Stepwise mutation of an antibody Fv against a cupin domain-containing protein

The target was a cupin domain-containing protein from an Acidimicrobiia bacterium, possibly one domain of it: MPVIRLEEMPEIAQTGPGLDTIIMKKVIGSSKSDPSFTGPDDTSSLSITHVRVWGQLRRTICNESDRVLFIVEGGGVALVGYEPPQGFKSGDFILIPKGTPYECEGDFTYLVINSPAYREGTDFPA

The starting Fv, numbered sequentially along each chain: VH: EVQLVQSGGGLVQPGRSLRLSCTASGFRFFFARMSWVRQAPGKGLEWVGFIDSEALGGTTEYAASVKGRFTISRDDSKSIAYLQMNSLKTEDTAVYYCTRIGRSLAYWGQGTLVTVSS VL: DVVMTQSPLSLPVTPGEPASISCRSSQSLLLYEGYYSLDWYLQKPGQSPQLLIYLARNRASGVPDRFSGSGSGTDFTLKISRVEAEDVGVYYCMQINKDYTVTFGPGTKVDIK

A model of the two together, with the target as the first chain:
């Protein structure tokens, strides 16, 4: 389907103690490499997930995909690699090259765009 | 493990000033939005104010009952949040708690008693 | 401003019996798609408040299964299925607004008969 409607995508929720709540809807990806992807269009070249966050994206690293976070709404603070912390807001893009650890905290909604598509088991604590 | 250890407090006369400190450990303080909550003797909990992370400009907001008299500040190099209380009134007598504010108040300091009495 | 109310304000209990506390807000606490910004806190005598329930329904780490939260919109309930002596204290509901201003309910004092 050339038009994918976010409201039709299944919700995947992680509710953490106190400070971190993460609600995902996977829109584009690969069901072969990511079993939790059940969307209508299946590709290995990129993935896109809509994410709502209240709290923390804990420090993580992916060695296989370049990652872009496009901030749809809200804001927060990002620490990417070893750069100084930076505030972000709606309309901003955060580039996270593969092999670069990152973390965020805030009350925000974003699209995470991976190239190639996210593969299960490739996000590690850093 | 997250810890918020408070210091300061004590007995002061009306019109005087006092500064409370809250020393944080167990998390990256520069990410945190910090808040103060107070409880008058025999009363319920009352929010006092917050201070945002420095990366977001370190902005503050206050409850109407303390605005103009209280100032929240932070020192990220020491992981300390401060509550500066000026022009103290007897109705400011309370136990003051620091907390890390997010969608919940999951982490609380031990509380510091401030008594304002002549 | 969001106004928070609780009922009852005082709740004498017998150990082993259930207890129920109601919280109401002056406006919807909806955050996102069925998630509500409503917490429950317990303050035991002489202690700091502790988080029991967040986002209306989720137990915080280490909170016993006898505590449960429910509700939606403006009406929320905390239930204790079997009260124990250690559950004595004051229970507060709380909301955090989108601008991070905070409102507590007046508290419900739970005490042994």
């Amino acid at each position: 389907m050339p038009v994918i409607r976010l409201e039709e995508m299944p919700e995947i929720a992680q509710t953490g103690p106190g400070l971190d709540t993460i609600i995902m809807k996977k829109v584009i990806g690969s069901s072969k490499s990511d079993p939790s992807f059940t969307g209508p269009d299946d590709t290995s070249s990129l993935s896109i997930t809509h994410v709502r966050v209240w709290g923390q994206l804990r420090r993580t690293i992916c060695n296989e995909s370049d990652r872009v976070l496009f901030i749809v709404e809200g804001g927060g603070v990002a620490l990417v690699g070893y750069e100084p912390p930076q505030g972000f807001k709606s309309g901003d893009f955060i580039l996270i090259p593969k092999g670069t650890p990152y973390e965020c905290e805030g009350d925000f909604t974003y699209l995470v765009i991976n190239s190639p598509a996210y593969r299960e088991g490739t996000d590690f604590p850093a | 493990e997250v810890q918020l250890v408070q210091s300061g407090g004590g007995l002061v006369q009306p019109g005087r000033s006092l500064r409370l400190s809250c020393t944080a450990s167990g998390f990256r303080f520069f990410f945190a939005r910090m808040s103060w909550v107070r409880q008058a003797p025999g009363k319920g909990l009352e929010w006092v104010g917050f201070i945002d992370s420095e990366a977001l400009g370190g902005t503050t907001e206050y409850a109407a009952s303390v605005k103009g008299r209280f100032t929240i500040s932070r020192d990220d190099s020491k992981s300390i949040a401060y509550l500066q209380m000026n022009s103290l009134k007897t109705e400011d007598t309370a136990v003051y708690y620091c907390t890390r504010i997010g969608r919940s108040l999951a982490y609380w300091g031990q509380g510091t008693l401030v008594t304002v009495s002549s | 401003d969001v106004v928070m109310t609780q009922s009852p304000l005082s709740l004498p209990v017998t150990p082993g019996e259930p207890a129920s506390i109601s919280c109401r807000s002056s406006q919807s606490l909806l955050l996102y798609e069925g998630y509500y910004s409503l917490d429950w806190y317990l303050q035991k005598p002489g202690q700091s408040p502790q988080l029991l329930i967040y986002l209306a329904r989720n137990r915080a780490s280490g909170v016993p299964d006898r505590f449960s939260g429910s509700g939606s919109g403006t009406d929320f309930t905390l239930k204790i299925s079997r009260v124990e002596a250690e559950d004595v204290g004051v229970y507060y509901c709380m909301q955090i607004n989108k601008d991070y201003t905070v409102t507590f309910g007046p508290g419900t004092k739970v005490d042994i008969k």

All structures and effects were computed by a prediction model, and none was confirmed by experiment.

Step 1, VH Arg28Tyr/Arg103Val, made the Fv far less likely to bind, by the model. VH Arg28 had formed a salt bridge with target Glu103, and VH Arg103 had rested on target Trp54. The variant had no reliable pose, so neither loss could be singled out. The starting design remained the baseline.

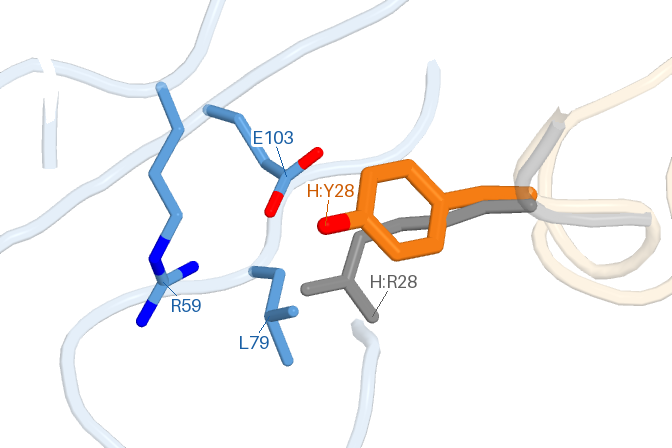
VH Arg28Tyr overlaid on the baseline pose near target Arg59, Leu79 and Glu103, with the old side chain gray, the new one orange and target residues blue. These views use one predicted model apiece and draw its polar contacts as dashes; the text goes by what most predictions agree on, which may be fewer bonds.

Step 2, VH Gly102Lys, increased predicted affinity. The glycine in CDR-H3 had only grazed target Leu19, whereas lysine formed a salt bridge with target Asp20 and a hydrogen bond to the target's Gly18 backbone. Packing around Leu19 also shifted. A side chain able to reach the target probably explained the gain, and this variant became the baseline.

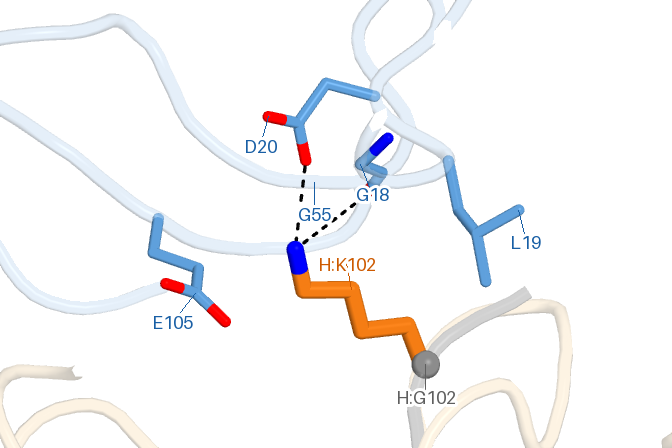
VH Gly102Lys with target Gly18, Leu19 and Asp20.

In step 3, VH Leu56Ile with VL Tyr32Phe/Tyr35Glu/Tyr54Ala had a strongly negative predicted effect and was dropped. VH Leu56 had covered target Gly76 and Val77, while the three tyrosines had touched target Leu19, Ile23, Arg52 and Trp54 between them. No dependable pose emerged. One possible cause was placing glutamate where VL Tyr35 had hydrogen bonded to the acidic target Glu11.

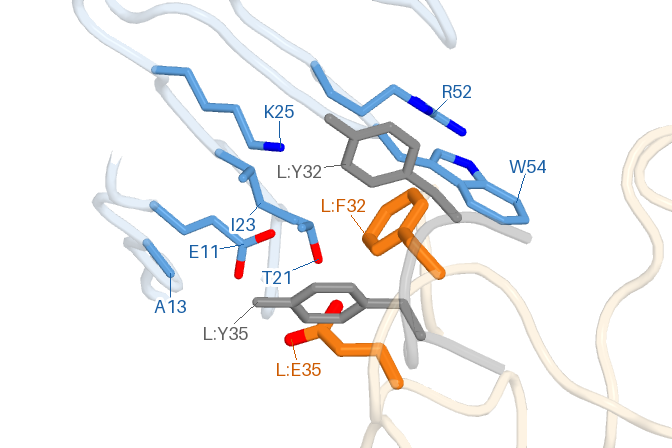
VL Tyr32Phe/Tyr35Glu with target Glu11, Ile23, Arg52 and Trp54.

Step 4 paired VH Leu56Ser with VL Asn58Arg, and predicted affinity decreased sharply. The model could not place the variant with confidence. Serine was probably too small and polar to replace leucine against target Gly76 and Val77, but a bulky charge where asparagine had brushed target Thr15 could also have mattered. The baseline stood.

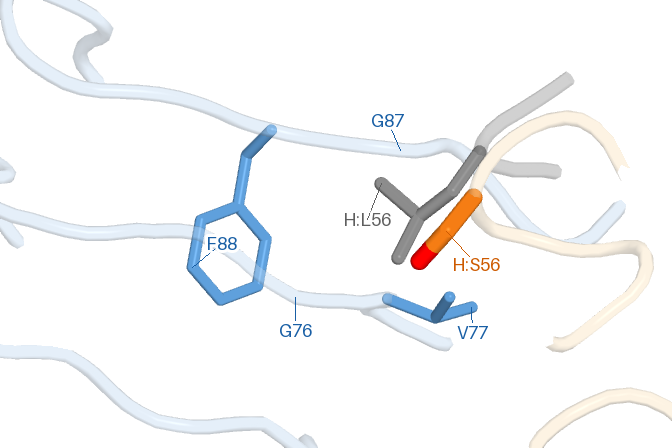
VH Leu56Ser overlaid on the baseline pose near target Gly76 and Val77.

With VH Phe31Met and VL Asn58Ile in step 5, the Fv was more likely to bind, by the model. Methionine in CDR-H1 kept the phenylalanine's contacts with target Val77, Glu103 and Cys104 and traded Glu105 for Leu79, which VH Arg28 now reached too. Isoleucine in CDR-L2 settled against target Thr15. Either could have improved nonpolar packing, and both entered the baseline.

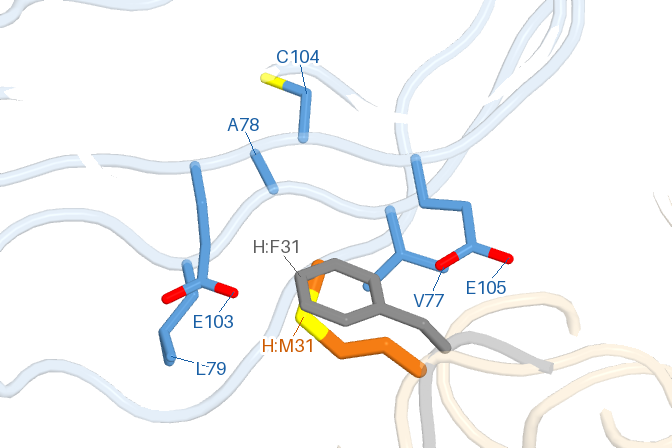
VH Phe31Met with target Val77, Leu79, Glu103, Cys104 and Glu105.

Step 6 combined VH Asp52Asn/Lys102Leu/Ser104Asn with VL Tyr100Phe, and the predicted effect was positive. VH Leu102 gave up the lysine's polar bonds and lay against target Gly55 and Glu105. VH Asn104 hydrogen bonded to the backbone of target Leu19, which serine had scarcely reached, though other packing on Leu19 was lost. VL Phe100 still touched target Asp107, and VH position 52 had no stable contact either way. Credit could not be divided, but the lysine's salt bridge was evidently dispensable in this combination. All four were carried forward.

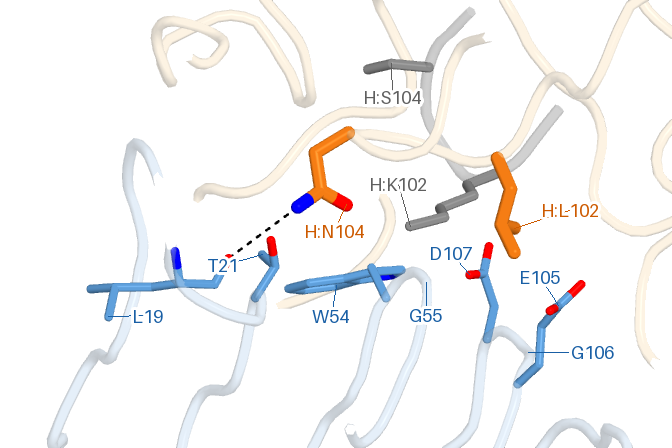
VH Lys102Leu/Ser104Asn with target Leu19, Gly55 and Glu105.

Step 7, VL Ser61Thr, left predicted affinity about the same. Threonine kept the contact with target Pro17 and added a hydrogen bond to the target's Gly18 backbone, perhaps worth little on a loop where water could compete. Serine stayed.

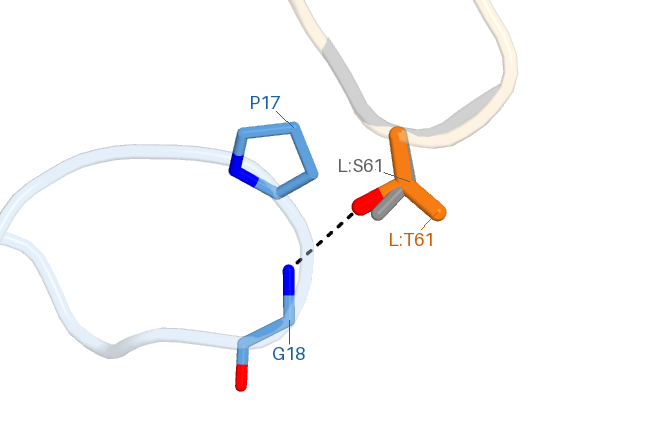
VL Ser61Thr with target Pro17 and Gly18.

Step 8, VH Met31Trp/Ala32His, greatly decreased predicted affinity and was discarded. Methionine had fitted against target Val77, Leu79, Glu103 and Cys104, and alanine had just reached target Glu105. Two larger rings may have crowded this strand surface, though there was no trustworthy pose to show it.

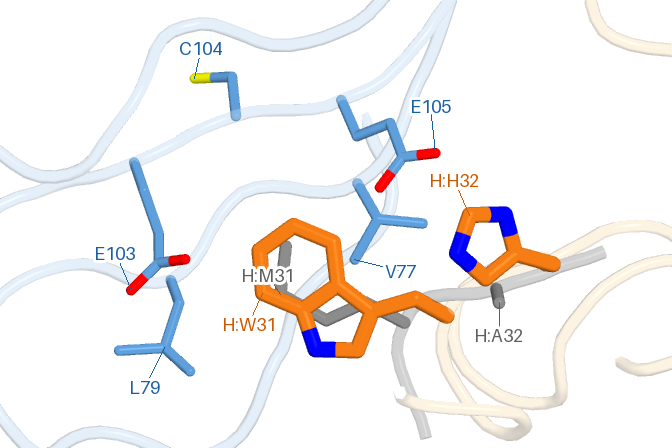
VH Met31Trp/Ala32His with target Val77, Leu79, Glu103 and Glu105.

The predicted effect of step 9, VH Arg103Tyr, was neutral. Tyrosine still lay on target Trp54 and replaced the salt bridge to target Asp107 with a hydrogen bond. A flat group with a polar tip seemed sufficient, charged or not. The baseline kept arginine.

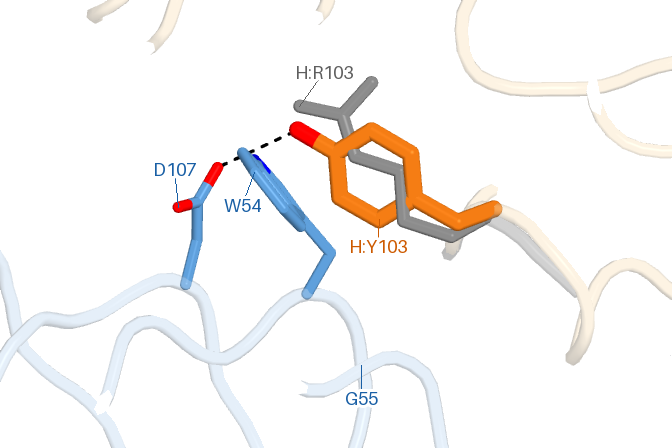
VH Arg103Tyr with target Trp54 and Asp107.

After step 10, VL Tyr35Leu, the Fv was about as likely to bind, by the model. Leucine held on to target Trp54 but lost target Ile23 and the hydrogen bond to target Glu11. VL Tyr32 took over that bond, which may have compensated. The mutation was not kept.

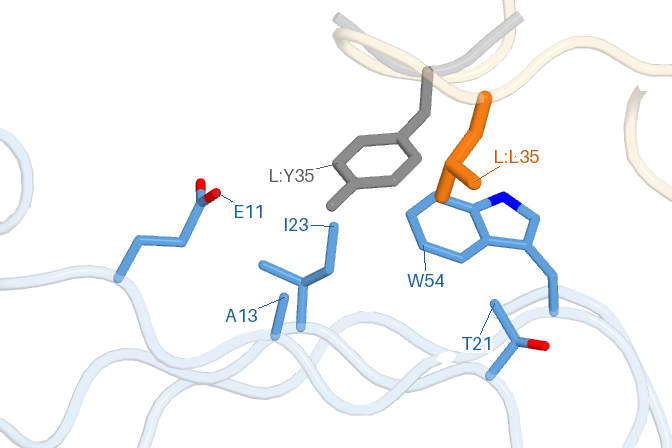
VL Tyr35Leu with target Glu11, Ile23 and Trp54.

Step 11, VH Ser53Ile, decreased predicted affinity. Isoleucine pressed on target Val77, which serine had hardly touched, but VH Ala55 and Leu56 both lost that residue, and the backbone hydrogen bond from VH Ala55 to target Gly87 disappeared. The branched side chain probably propped CDR-H2 away from the surface, so serine was retained.

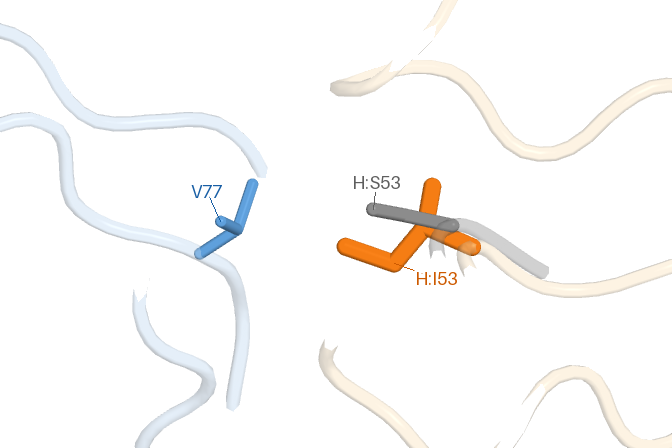
VH Ser53Ile with target Val77.

Step 12, VH Ala55Tyr with VL Ile58Leu, had no clear predicted effect. Tyrosine kept target Val77 and Pro85 but lost target Gln86 and the backbone bond to Gly87, suggesting that this bond was not essential. Leucine met target Thr15 as isoleucine had. Neither was adopted.

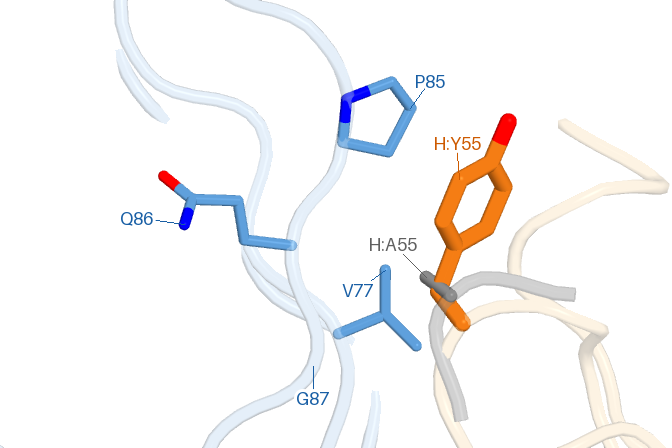
VH Ala55Tyr with target Val77, Pro85, Gln86 and Gly87.

Predicted affinity held level in step 13, VH Arg100Tyr with VL Glu33Val. Tyrosine exchanged the salt bridge to target Glu105 for a hydrogen bond and packing. Valine gave up a salt bridge to target Lys25 but also removed a like charge near target Glu11, possibly an even trade. The VH Arg103 bridge to target Asp107 was lost as well. The baseline was unchanged.

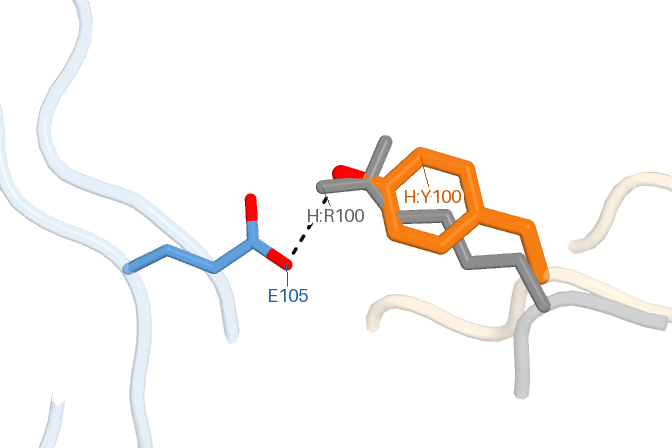
VH Arg100Tyr with target Glu105.

Step 14, VH Met31Tyr/Asn104Thr/Leu105Thr with VL Leu31Met, made the Fv much less likely to bind, by the model. VH Tyr31 hydrogen bonded to target Glu103 and touched Glu105 but lost Leu79. VH Thr104 met target Thr21 instead of bonding to the Leu19 backbone, and VH Thr105 no longer reached target Gln56. VL Met31 stayed on target Trp54. The bond from VH Ala55 to target Gly87 also went, so the damage may have been cumulative. All four were dropped.

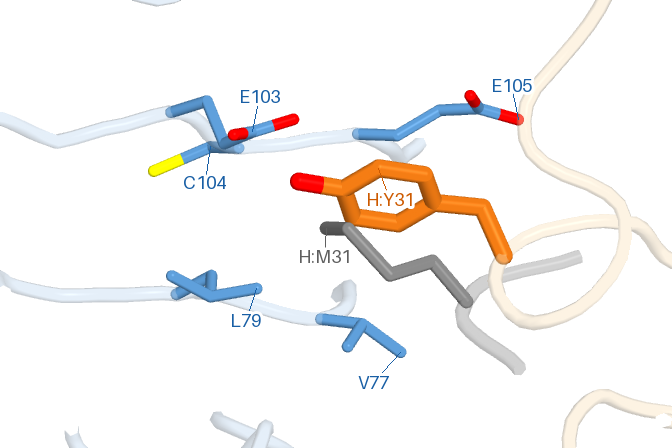
VH Met31Tyr with target Val77, Leu79, Glu103 and Glu105.

Step 15, VL Phe100Leu, barely moved predicted affinity. Leucine in CDR-L3 lost the ring's contact with target Asp107, a pairing of nonpolar and charged groups that had probably contributed little. Phenylalanine remained.

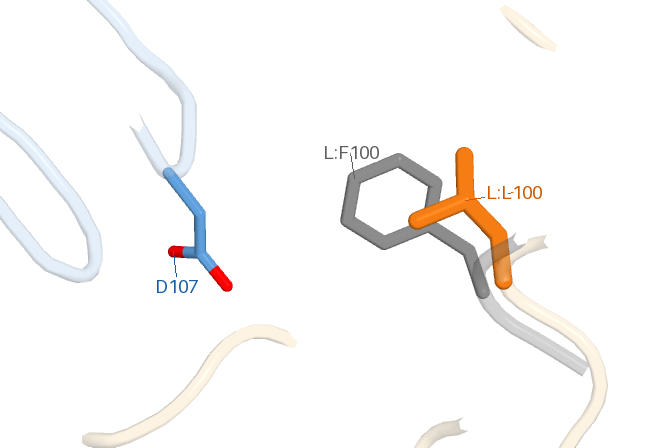
VL Phe100Leu with target Asp107.

In step 16, VH Phe30Ile/Leu102Gln with VL Tyr32Arg/Glu33Pro had a roughly neutral predicted effect. VH Ile30 kept target Pro85 but lost Leu79, while VH Gln102 hydrogen bonded to target Asp107 and the Gly55 and Gly106 backbones. VL Arg32 bridged to target Glu11 but sat near the like-charged target Arg52, and VL Pro33 lost the bridge to target Lys25. Gains and losses may have cancelled, and none was kept.

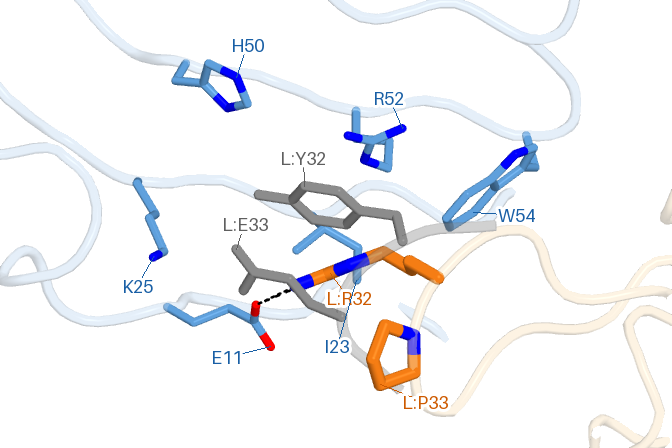
VL Tyr32Arg/Glu33Pro with target Glu11, Lys25, Arg52 and Trp54.

Step 17, VL Tyr32Thr, left the Fv no more or less likely to bind, by the model. Threonine retained target Trp54 but lost Ile23, His50 and Arg52, and the salt bridges to target Lys25 and Asp107 vanished. The contacts did not explain why this cost so little. The baseline stayed.

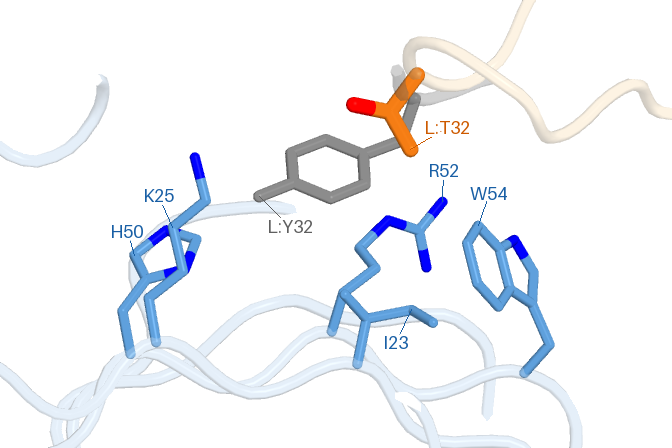
VL Tyr32Thr with target Ile23, His50, Arg52 and Trp54.

The best design was the step 6 baseline, carrying VH Phe31Met/Asp52Asn/Gly102Leu/Ser104Asn and VL Asn58Ile/Tyr100Phe. Its predicted affinity was far above that of the start, and its modelled interface was confident.

Final sequence: VH: EVQLVQSGGGLVQPGRSLRLSCTASGFRFFMARMSWVRQAPGKGLEWVGFINSEALGGTTEYAASVKGRFTISRDDSKSIAYLQMNSLKTEDTAVYYCTRILRNLAYWGQGTLVTVSS VL: DVVMTQSPLSLPVTPGEPASISCRSSQSLLLYEGYYSLDWYLQKPGQSPQLLIYLARIRASGVPDRFSGSGSGTDFTLKISRVEAEDVGVYYCMQINKDFTVTFGPGTKVDIK

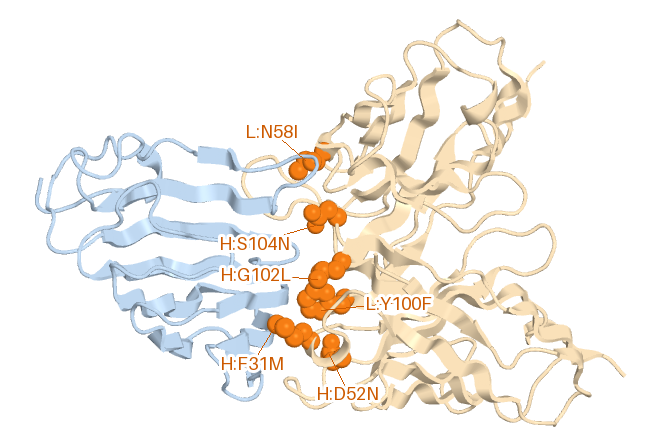
The final complex, with the target pale blue, the binder pale orange and side chains that differ from the start as orange spheres.

The predictions favored nonpolar cover of the target's Val77 and Leu79 patch, supplied by methionine at VH 31 and leucine at VH 56, with a small residue at VH 53 to let CDR-H2 approach. In CDR-H3 they favored a side chain long enough to reach the target at VH 102, and arginine or tyrosine at VH 100 and 103 facing target Glu105 and Asp107. Asparagine at VH 104 by the target's Leu19 backbone and an aliphatic residue at VL 58 by target Thr15 also featured, though only through combined mutations. Target Trp54 stayed covered by VH 103 and VL 31, 32 and 35, with considerable freedom in side chain, and VL 33, 61 and 100 were tolerant too.

The clearest thing to avoid was added bulk at VH 53. Tryptophan or tyrosine at VH 31, replacement of VH Leu56, loss of the VH Arg28 bridge to target Glu103 and an acid near target Glu11 at VL 35 were also suspect, but each appeared only alongside other mutations.